Substitutions in an antibody Fv against Protein veg

The target is Protein veg from Bacillota: MIKPTKNIKDVKQMVKDCSAQRVAVRVNLGRNKSVSYSGILSGIYPALFTVKPDDKDFLGKTSYSYSDVLCGNVKIKRL

The starting antibody Fv, with its heavy (H:) and light (L:) chains each numbered sequentially: VH: QVQLVQSGAEVKKPGASVKVSCKASGYTFDDYYIHWVRQAPGQGLEWMGYIFPLDGLTKYNEKFKGKATMTSDTSASTAYMELSSLRSDDTAVYYCARTGFSFRGGFKYWGQGTTVTVSS VL: DIVMTQSPSTLSASVGDRVTITCKASQSVDKYLAWYQQKPGKAPKLLISDFKKLQSGVPSRFSGSGSGTEFTLTISSLQPDDFATYFCQQTDYSPRTFGQGTKLEIK

The predicted pose of the binder on its target:
Amino acid sequence: MIKPTKNIKDVKQMVKDCSAQRVAVRVNLGRNKSVSYSGILSGIYPALFTVKPDDKDFLGKTSYSYSDVLCGNVKIKRL
Amino acid sequence: QVQLVQSGAEVKKPGASVKVSCKASGYTFDDYYIHWVRQAPGQGLEWMGYIFPLDGLTKYNEKFKGKATMTSDTSASTAYMELSSLRSDDTAVYYCARTGFSFRGGFKYWGQGTTVTVSS
Amino acid sequence: DIVMTQSPSTLSASVGDRVTITCKASQSVDKYLAWYQQKPGKAPKLLISDFKKLQSGVPSRFSGSGSGTEFTLTISSLQPDDFATYFCQQTDYSPRTFGQGTKLEIK
């Protein structure tokens, strides 16, 4: 196989490349609903990463597993 | 270069509604919040709320909940604000605005403003 | 809501004068304070963000200082083009409240 396969290692590297950068986060909530917000990718840990929302009053989930990104439930876009 | 171009002035009677548009150009529309700011005649500036066009996340100043509805159309790179049940004290200039790079920075880019006049 | 109080409400000064405008927040807004200039019939123009960060294209005679709850805008040498109304705005909390404005009259 000569084409790269998206996997957890690739997702971890992509998240690492966004460390301390401003990102847009899109979270799939199911039932054709999603929420997006912007923030700083603030923490990188073995099992998860965190985003500090730009709006301090954002009440949604702000930590995500790398599996969440791999399966498409969470999308990160560097701003 | 970044531009925000708003729809033209409106004259309305009390009880009507109005929808103001804000067409953005010169940047990726989905990447930045669009804020709305009101200025009544001879008065200061009031922040009304924002929309994040990527999927329509809104936040309203509590004062304008139920009065203002903010929407966007990504395919048209346009944000909208609808004002309902208009009263004479809704007479104001309404601006759309965008920050620079930082969310908590000030509003670097402004529309030219849309005058809404509500008279009986 | 964070109340932003500007002083003075009106300021008269001559070309060449140094002037200061003060903005006081009812609680700390950290560094998140913006200054705007507005001329009649025009949208506000951002002068300063993050209490002291001068925006590109804004003359260096404009400067900002302060911290937390008290901030100042200084114009070191007034020019005829500086006749306008000036607003501060806190950008830390929603709603992003503005000061009531300071009208700078040049005489």
């Amino acid at each position: 196989m000569i084409k790269p396969t998206k996997n957890i290692k690739d997702v971890k590297q992509m998240v690492k490349d966004c460390s301390a950068q401003r990102v847009a986060v899109r979270v799939n909530l199911g039932r054709n609903k999603s929420v997006s917000y912007s923030g700083i990718l603030s923490g990188i840990y073995p099992a998860l990463f965190t985003v500090k929302p730009d709006d301090k009053d954002f009440l949604g989930k702000t930590s995500y597993s790398y599996s969440d990104v791999l399966c498409g439930n969470v999308k990160i876009k560097r701003l | 270069q970044v531009q925000l171009v708003q729809s033209g002035a409106e004259v309305k009677k009390p009880g009507a509604s109005v929808k103001v548009s804000c067409k953005a150009s010169g940047y990726t529309f989905d990447d930045y919040y669009i804020h709305w700011v009101r200025q009544a005649p001879g008065q200061g500036l009031e922040w009304m709320g924002y929309i994040f066009p990527l999927d329509g996340l809104t936040k309203y100043n509590e004062k304008f909940k139920g009065k203002a509805t903010m929407t966007s159309d990504t395919s048209a790179s346009t944000a909208y604000m609808e004002l309902s049940s208009l009263r004479s004290d809704d007479t104001a200039v309404y601006y759309c605005a965008r920050t620079g790079f930082s969310f908590r920075g000030g509003f670097k880019y402004w529309g030219q403003g849309t005058t809404v006049t509500v008279s009986s | 809501d964070i109340v932003m109080t500007q002083s003075p409400s009106t300021l008269s000064a001559s070309v060449g004068d140094r002037v200061t405008i003060t903005c006081k927040a009812s609680q700390s807004v950290d560094k998140y304070l913006a200054w705007y200039q507005q001329k009649p019939g025009k949208a506000p123009k951002l002068l300063i963000s993050d209490f002291k960060k001068l925006q590109s294209g804004v003359p260096s005679r404009f400067s900002g200082s302060g911290s937390g709850t008290e901030f100042t805008l200084t114009i070191s040498s007034l020019q005829p083009d500086d006749f306008a109304t000036y607003f501060c705005q806190q950008t830390d909390y929603s709603p992003r409240t503005f000061g009531q404005g300071t009208k700078l009259e040049i005489k």

Every structure here is a prediction and every binding outcome is inferred from those structures, with nothing measured.

The first candidate puts glycine in place of H:Asp31 in CDR-H1 and alanine in place of H:Asp55 in CDR-H2. In the starting design, H:Asp31 forms a salt bridge with target Lys77 and rests against target Leu79, while H:Asp55 hydrogen bonds along the target strand of Ser34, Val35 and Ser36. By the model, this candidate is less likely to bind, so the starting design remains the template, the best design so far. No reliable binding position emerges. Lost polar contacts may be the cause, but the effects of the two substitutions cannot be separated.

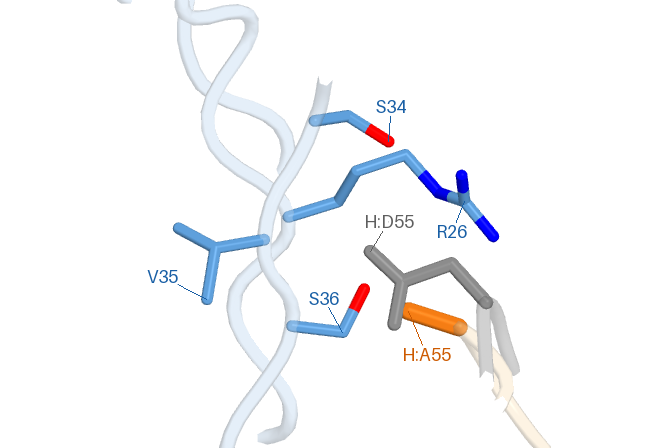
Alanine in place of H:Asp55 near target Arg26, Ser34, Val35 and Ser36, with the old side chain gray, the new one orange and target residues blue. Here and below, any dashes link polar atoms that lie close in one sampled model; only those that persist from model to model count as bonds in the text.

Next comes tyrosine in place of H:Phe103, a CDR-H3 residue that lies against the target loop at Asp54 and Asp55. The predicted effect is negative, and phenylalanine stays. The model cannot place the antibody with confidence. Tyrosine adds only a hydroxyl, which suggests that the site has little room for extra length or polarity at the tip of the ring.

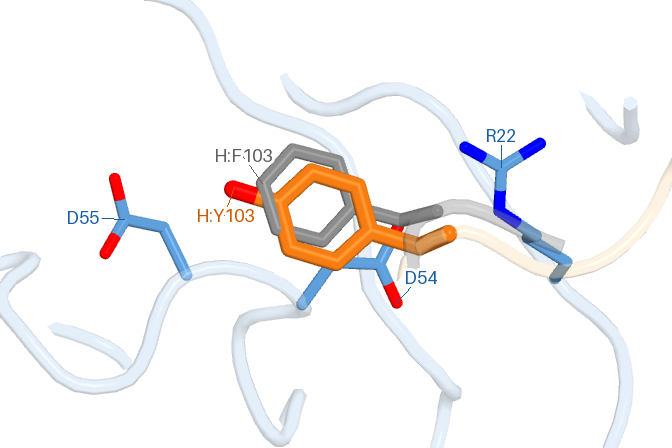
Tyrosine in place of H:Phe103, with target Arg22, Asp54 and Asp55.

The third candidate combines serine in place of H:Leu57 in CDR-H2 with tyrosine in place of H:Phe101 in CDR-H3. The leucine leans on target Val35, and the phenylalanine only grazes target Arg22. The model rates this candidate more likely to bind, and it becomes the template with both substitutions.

H:Ser57 now hydrogen bonds to the backbone of target Ser36, and H:Tyr101 settles against target Arg22. Further away, L:Asp92 fits more closely against target Lys56, and the backbone of L:Ser94 gains a hydrogen bond to target Asp57. A small hydroxyl side chain plausibly suits exposed strand backbone, and aromatic rings often sit well against arginine, but either substitution could account for the gain.

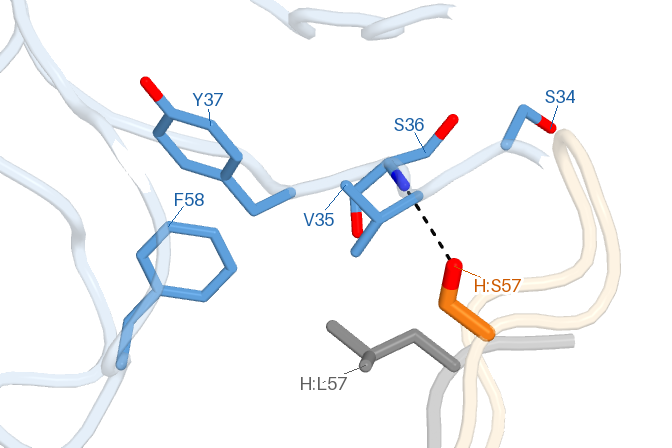
Serine in place of H:Leu57, with target Ser34, Val35, Ser36, Tyr37 and Phe58.

On this template, the following candidate has proline in place of H:Ser57, the residue bonded to the backbone of target Ser36. Binding becomes less likely, by the model, and serine is kept. Proline still touches target Ser36 but makes no hydrogen bond. H:Asp55 also loses its bond to that backbone, and the light chain's newly gained contacts disappear. Proline has neither a hydroxyl nor a backbone NH to donate, and its rigid ring may shift the loop enough to disturb other contacts.

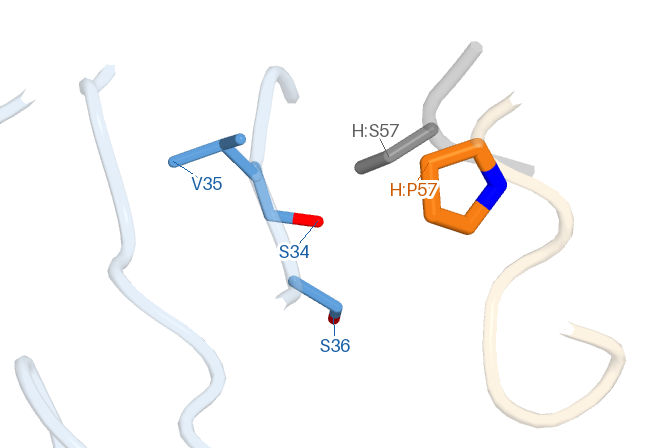
Proline in place of H:Ser57, with target Ser34, Val35 and Ser36.

Another CDR-H2 candidate carries threonine in place of H:Asp55 and asparagine in place of H:Ser57. Both template residues hydrogen bond to the target strand running from Ser34 to Ser36. The predicted effect is strongly negative, and neither substitution is carried forward. The complex is too uncertain to read contacts from. Both replacements are polar, so shape and reach may matter more here than polarity alone, though it is unclear which one does the damage.

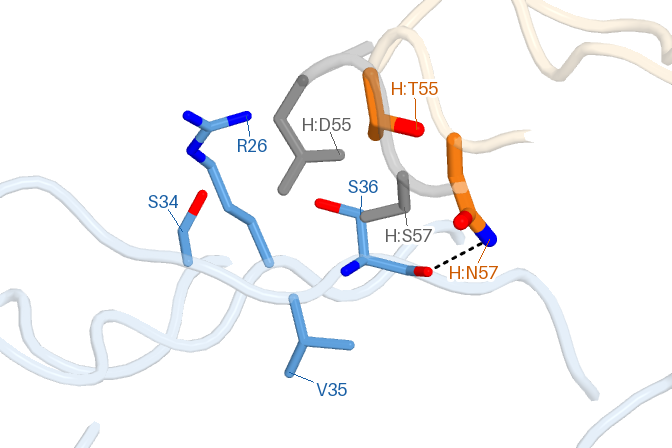
Threonine in place of H:Asp55 and asparagine in place of H:Ser57, with target Arg26, Ser34, Val35 and Ser36.

The sixth candidate puts lysine in place of H:Phe103, whose ring meets target Asp54 and Asp55. It is far less likely to bind, by the model, and the template is unchanged. No dependable arrangement of the complex is found. A positive charge beside aspartates looks attractive on paper, but the ring probably supplies a flat packing surface that a flexible, charged chain cannot.

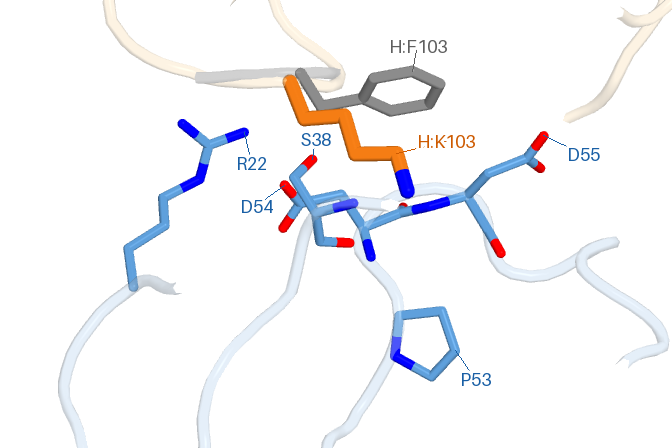
Lysine in place of H:Phe103, laid onto the template's pose, with target Arg22, Ser38, Pro53, Asp54 and Asp55.

Also in CDR-H3, histidine in place of H:Tyr101 is paired with valine in place of H:Arg104. The tyrosine lies against target Arg22, and the arginine sits near target Lys56, which shares its positive charge. The pair has a large negative predicted effect and is set aside. With no trustworthy structure, contacts cannot explain the result. Any relief from charge repulsion seems to be outweighed, perhaps by poorer packing from the smaller ring or by a change in loop shape around the valine.

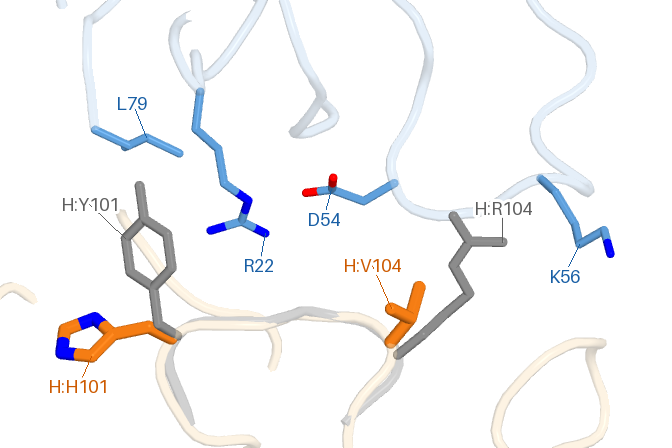
Histidine in place of H:Tyr101 and valine in place of H:Arg104, laid onto the template's pose, with target Arg22, Asp54, Lys56 and Leu79.

The eighth candidate has leucine in place of H:Tyr50, a CDR-H2 residue that both touches and hydrogen bonds to target Asp55. The model finds it much less likely to bind, so tyrosine remains. The binding position is unresolved. Leucine is shorter and has no hydroxyl to offer a carboxylate, so the likely cost is a lost anchor on the target loop.

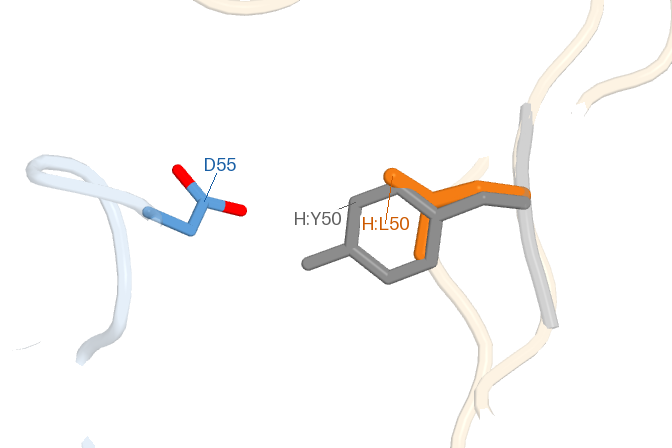
Leucine in place of H:Tyr50, laid onto the template's pose, with target Asp55.

In the light chain, the next substitution is leucine in place of L:Asp92, the CDR-L3 residue that sits against target Lys56 and forms a salt bridge with it. Here the predicted effect is sharply negative, and the template keeps its aspartate. The model gives no convincing complex. Leucine is similarly branched but uncharged, which points to the charge pairing as the important feature.

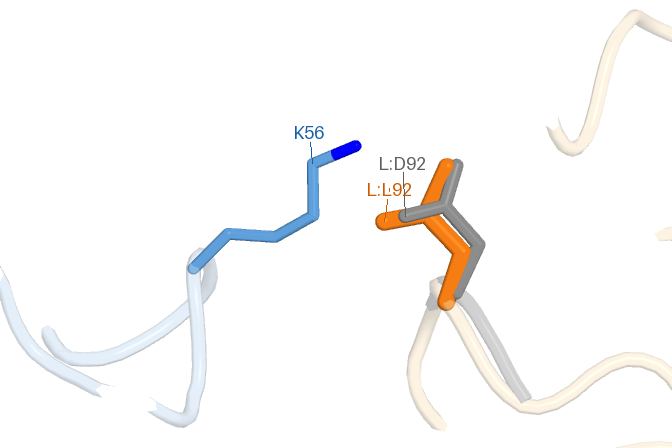
Leucine in place of L:Asp92, laid onto the template's pose, with target Lys56.

The tenth candidate spans both chains, with isoleucine in place of H:Phe103 and leucine in place of L:Tyr93 in CDR-L3. The phenylalanine covers target Asp54 and Asp55, and the tyrosine lies along target Lys56. By the model, binding is far less likely, and both rings are retained. New contacts cannot be assigned with confidence. Branched aliphatic groups may be poor stand-ins for flat aromatic faces on this loop, although the share of each substitution is unknown.

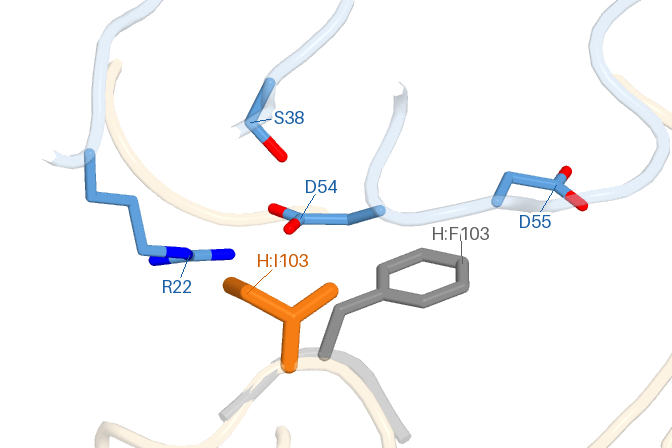
Isoleucine in place of H:Phe103, laid onto the template's pose, with target Arg22, Ser38, Asp54 and Asp55.

Back in CDR-H2, a candidate takes tryptophan in place of H:Phe52, which in the template rests on target Ala24, Ser36 and Tyr37. Its predicted effect is strongly negative, leaving the template as it is. The antibody's placement is uncertain. One reading is that phenylalanine fits this patch of strands closely and the larger double ring does not.

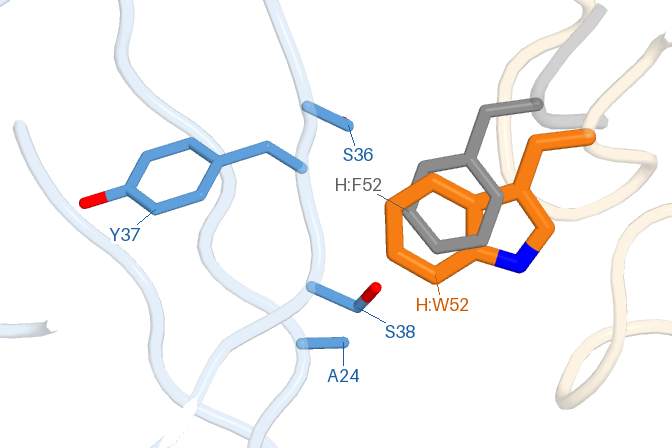
Tryptophan in place of H:Phe52, with target Ala24, Ser36, Tyr37 and Ser38.

The twelfth candidate puts asparagine in place of H:Phe52, over the same target Ala24, Ser36 and Tyr37. It too is far less likely to bind, by the model, and is dropped. Again there is no reliable complex to inspect. A small polar side chain probably leaves the patch uncovered. Together with the tryptophan result, this suggests a need for a nonpolar ring of about phenylalanine's size.

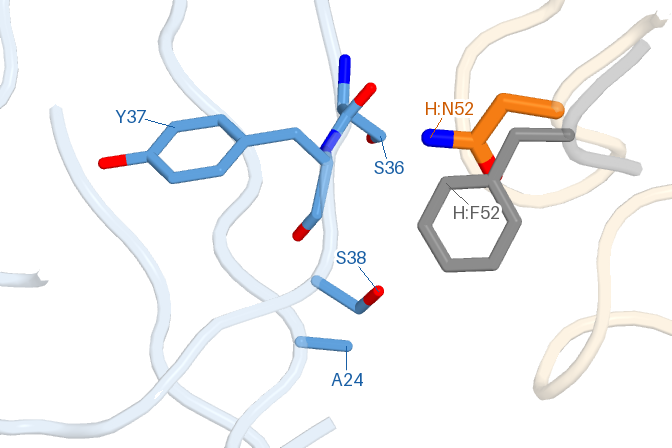
Asparagine in place of H:Phe52, laid onto the template's pose, with target Ala24, Ser36, Tyr37 and Ser38.

Arginine in place of H:Phe103 follows, at the contact with target Asp54 and Asp55. The predicted effect is large and negative, so phenylalanine holds its position. The model settles on no clear way of binding. Arginine can pair with carboxylates, yet like lysine and tyrosine it is longer and more polar than phenylalanine. The fit of the plain ring appears to count for more than matching the loop's charge.

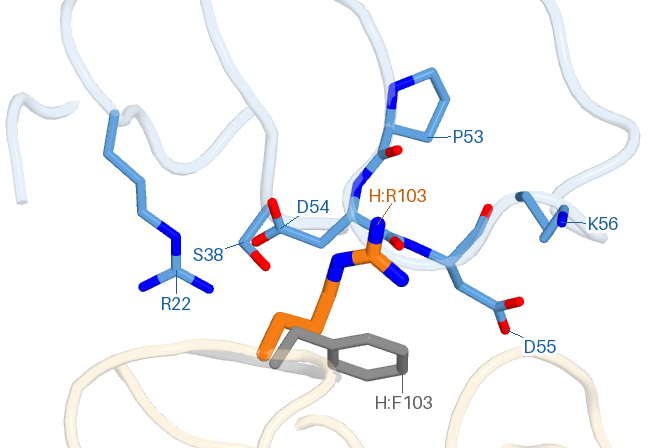
Arginine in place of H:Phe103, laid onto the template's pose, with target Arg22, Ser38, Pro53, Asp54, Asp55 and Lys56.

The fourteenth candidate has tryptophan in place of H:Leu54, a CDR-H2 residue that touches target Ser36. This one is more likely to bind, by the model, and becomes the template. The tryptophan spreads over target Ala24, Val25 and Arg26 and reaches target Lys75 and Lys77 on another strand. Its broad ring probably helps by covering surface that leucine leaves open, and the long side chains of arginine and lysine are common partners for an aromatic face.

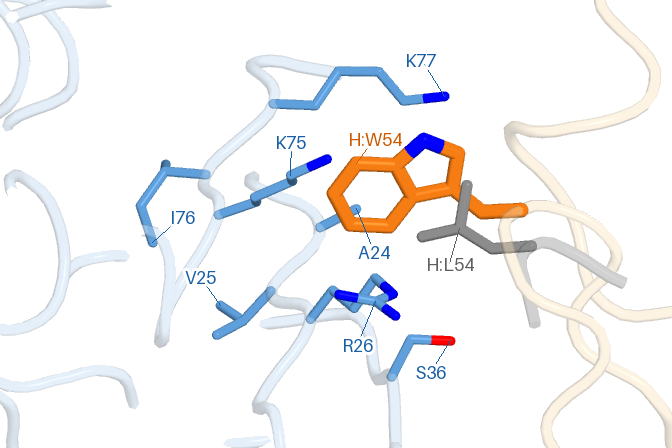
Tryptophan in place of H:Leu54, with target Ala24, Val25, Arg26, Ser36, Lys75, Ile76 and Lys77.

Beside that tryptophan, the next candidate puts alanine in place of H:Asp55. In this template the aspartate lies against target Arg26 and Ser36 and hydrogen bonds to target Ser34 and Ser36. The predicted effect is strongly positive, and the alanine is carried forward. It nestles against target Arg26, Ser34, Val35 and Ser36, while its backbone hydrogen bonds to target Ser36.

A methyl group may allow a close fit without the cost of stripping water from a carboxylate. The same substitution appears in the first candidate, whose poorer result may therefore come from glycine in place of H:Asp31. Alternatively, alanine may help only alongside later substitutions such as the neighboring tryptophan.

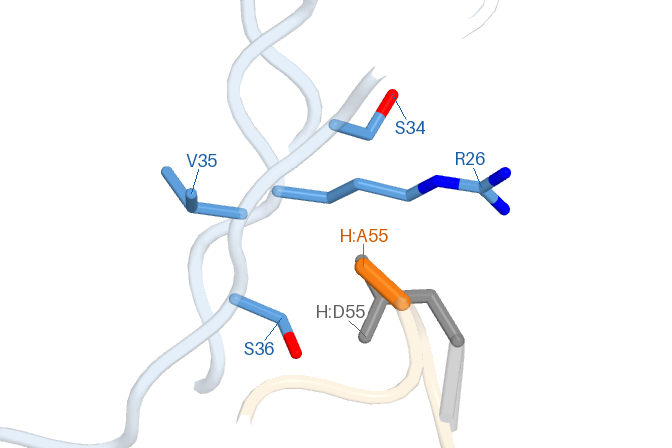
Alanine in place of H:Asp55, with target Arg26, Ser34, Val35 and Ser36.

This candidate is the best of the series, differing from the start by H:Trp54, H:Ala55, H:Ser57 and H:Tyr101. By the model it is far more likely to bind than the starting design, and its interface is predicted with confidence.

Its sequence is: VH: QVQLVQSGAEVKKPGASVKVSCKASGYTFDDYYIHWVRQAPGQGLEWMGYIFPWAGSTKYNEKFKGKATMTSDTSASTAYMELSSLRSDDTAVYYCARTGYSFRGGFKYWGQGTTVTVSS VL: DIVMTQSPSTLSASVGDRVTITCKASQSVDKYLAWYQQKPGKAPKLLISDFKKLQSGVPSRFSGSGSGTEFTLTISSLQPDDFATYFCQQTDYSPRTFGQGTKLEIK

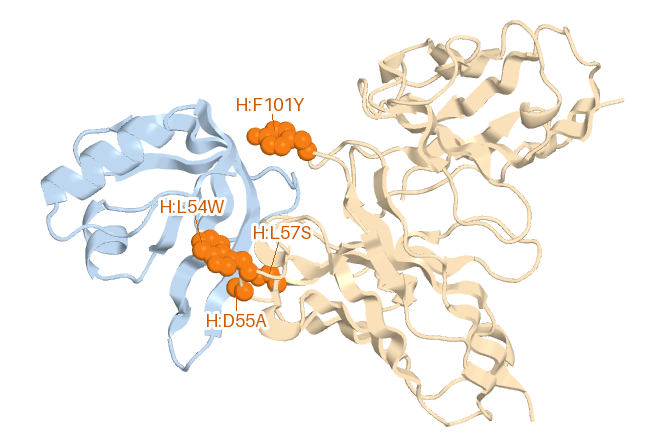
The whole final complex, with the target pale blue, the antibody pale orange and the side chains that differ from the start shown as orange spheres.

The predictions favor a binder that covers the target's strands with aromatic rings of the right size and keeps small residues beside them. That means phenylalanine at H:52, broad tryptophan at H:54, alanine next to it at H:55, and serine at H:57 for the backbone of target Ser36. Around them, H:Tyr33 hydrogen bonds to target Ser38, H:Asp31 pairs with target Lys77 and H:Tyr101 meets target Arg22, though none of these three is tested alone.

On the target's charged loop, the predictions favor phenylalanine at H:103 against target Asp54 and Asp55, tyrosine at H:50 to hydrogen bond to target Asp55, and aspartate at L:92 for target Lys56. L:Tyr93 also flanks that lysine, and H:Lys59 pairs with target Asp57. The model disfavors a positive charge or an added hydroxyl at H:103, tryptophan or asparagine at H:52, proline at H:57, and leucine in place of the polar partners at H:50 and L:92.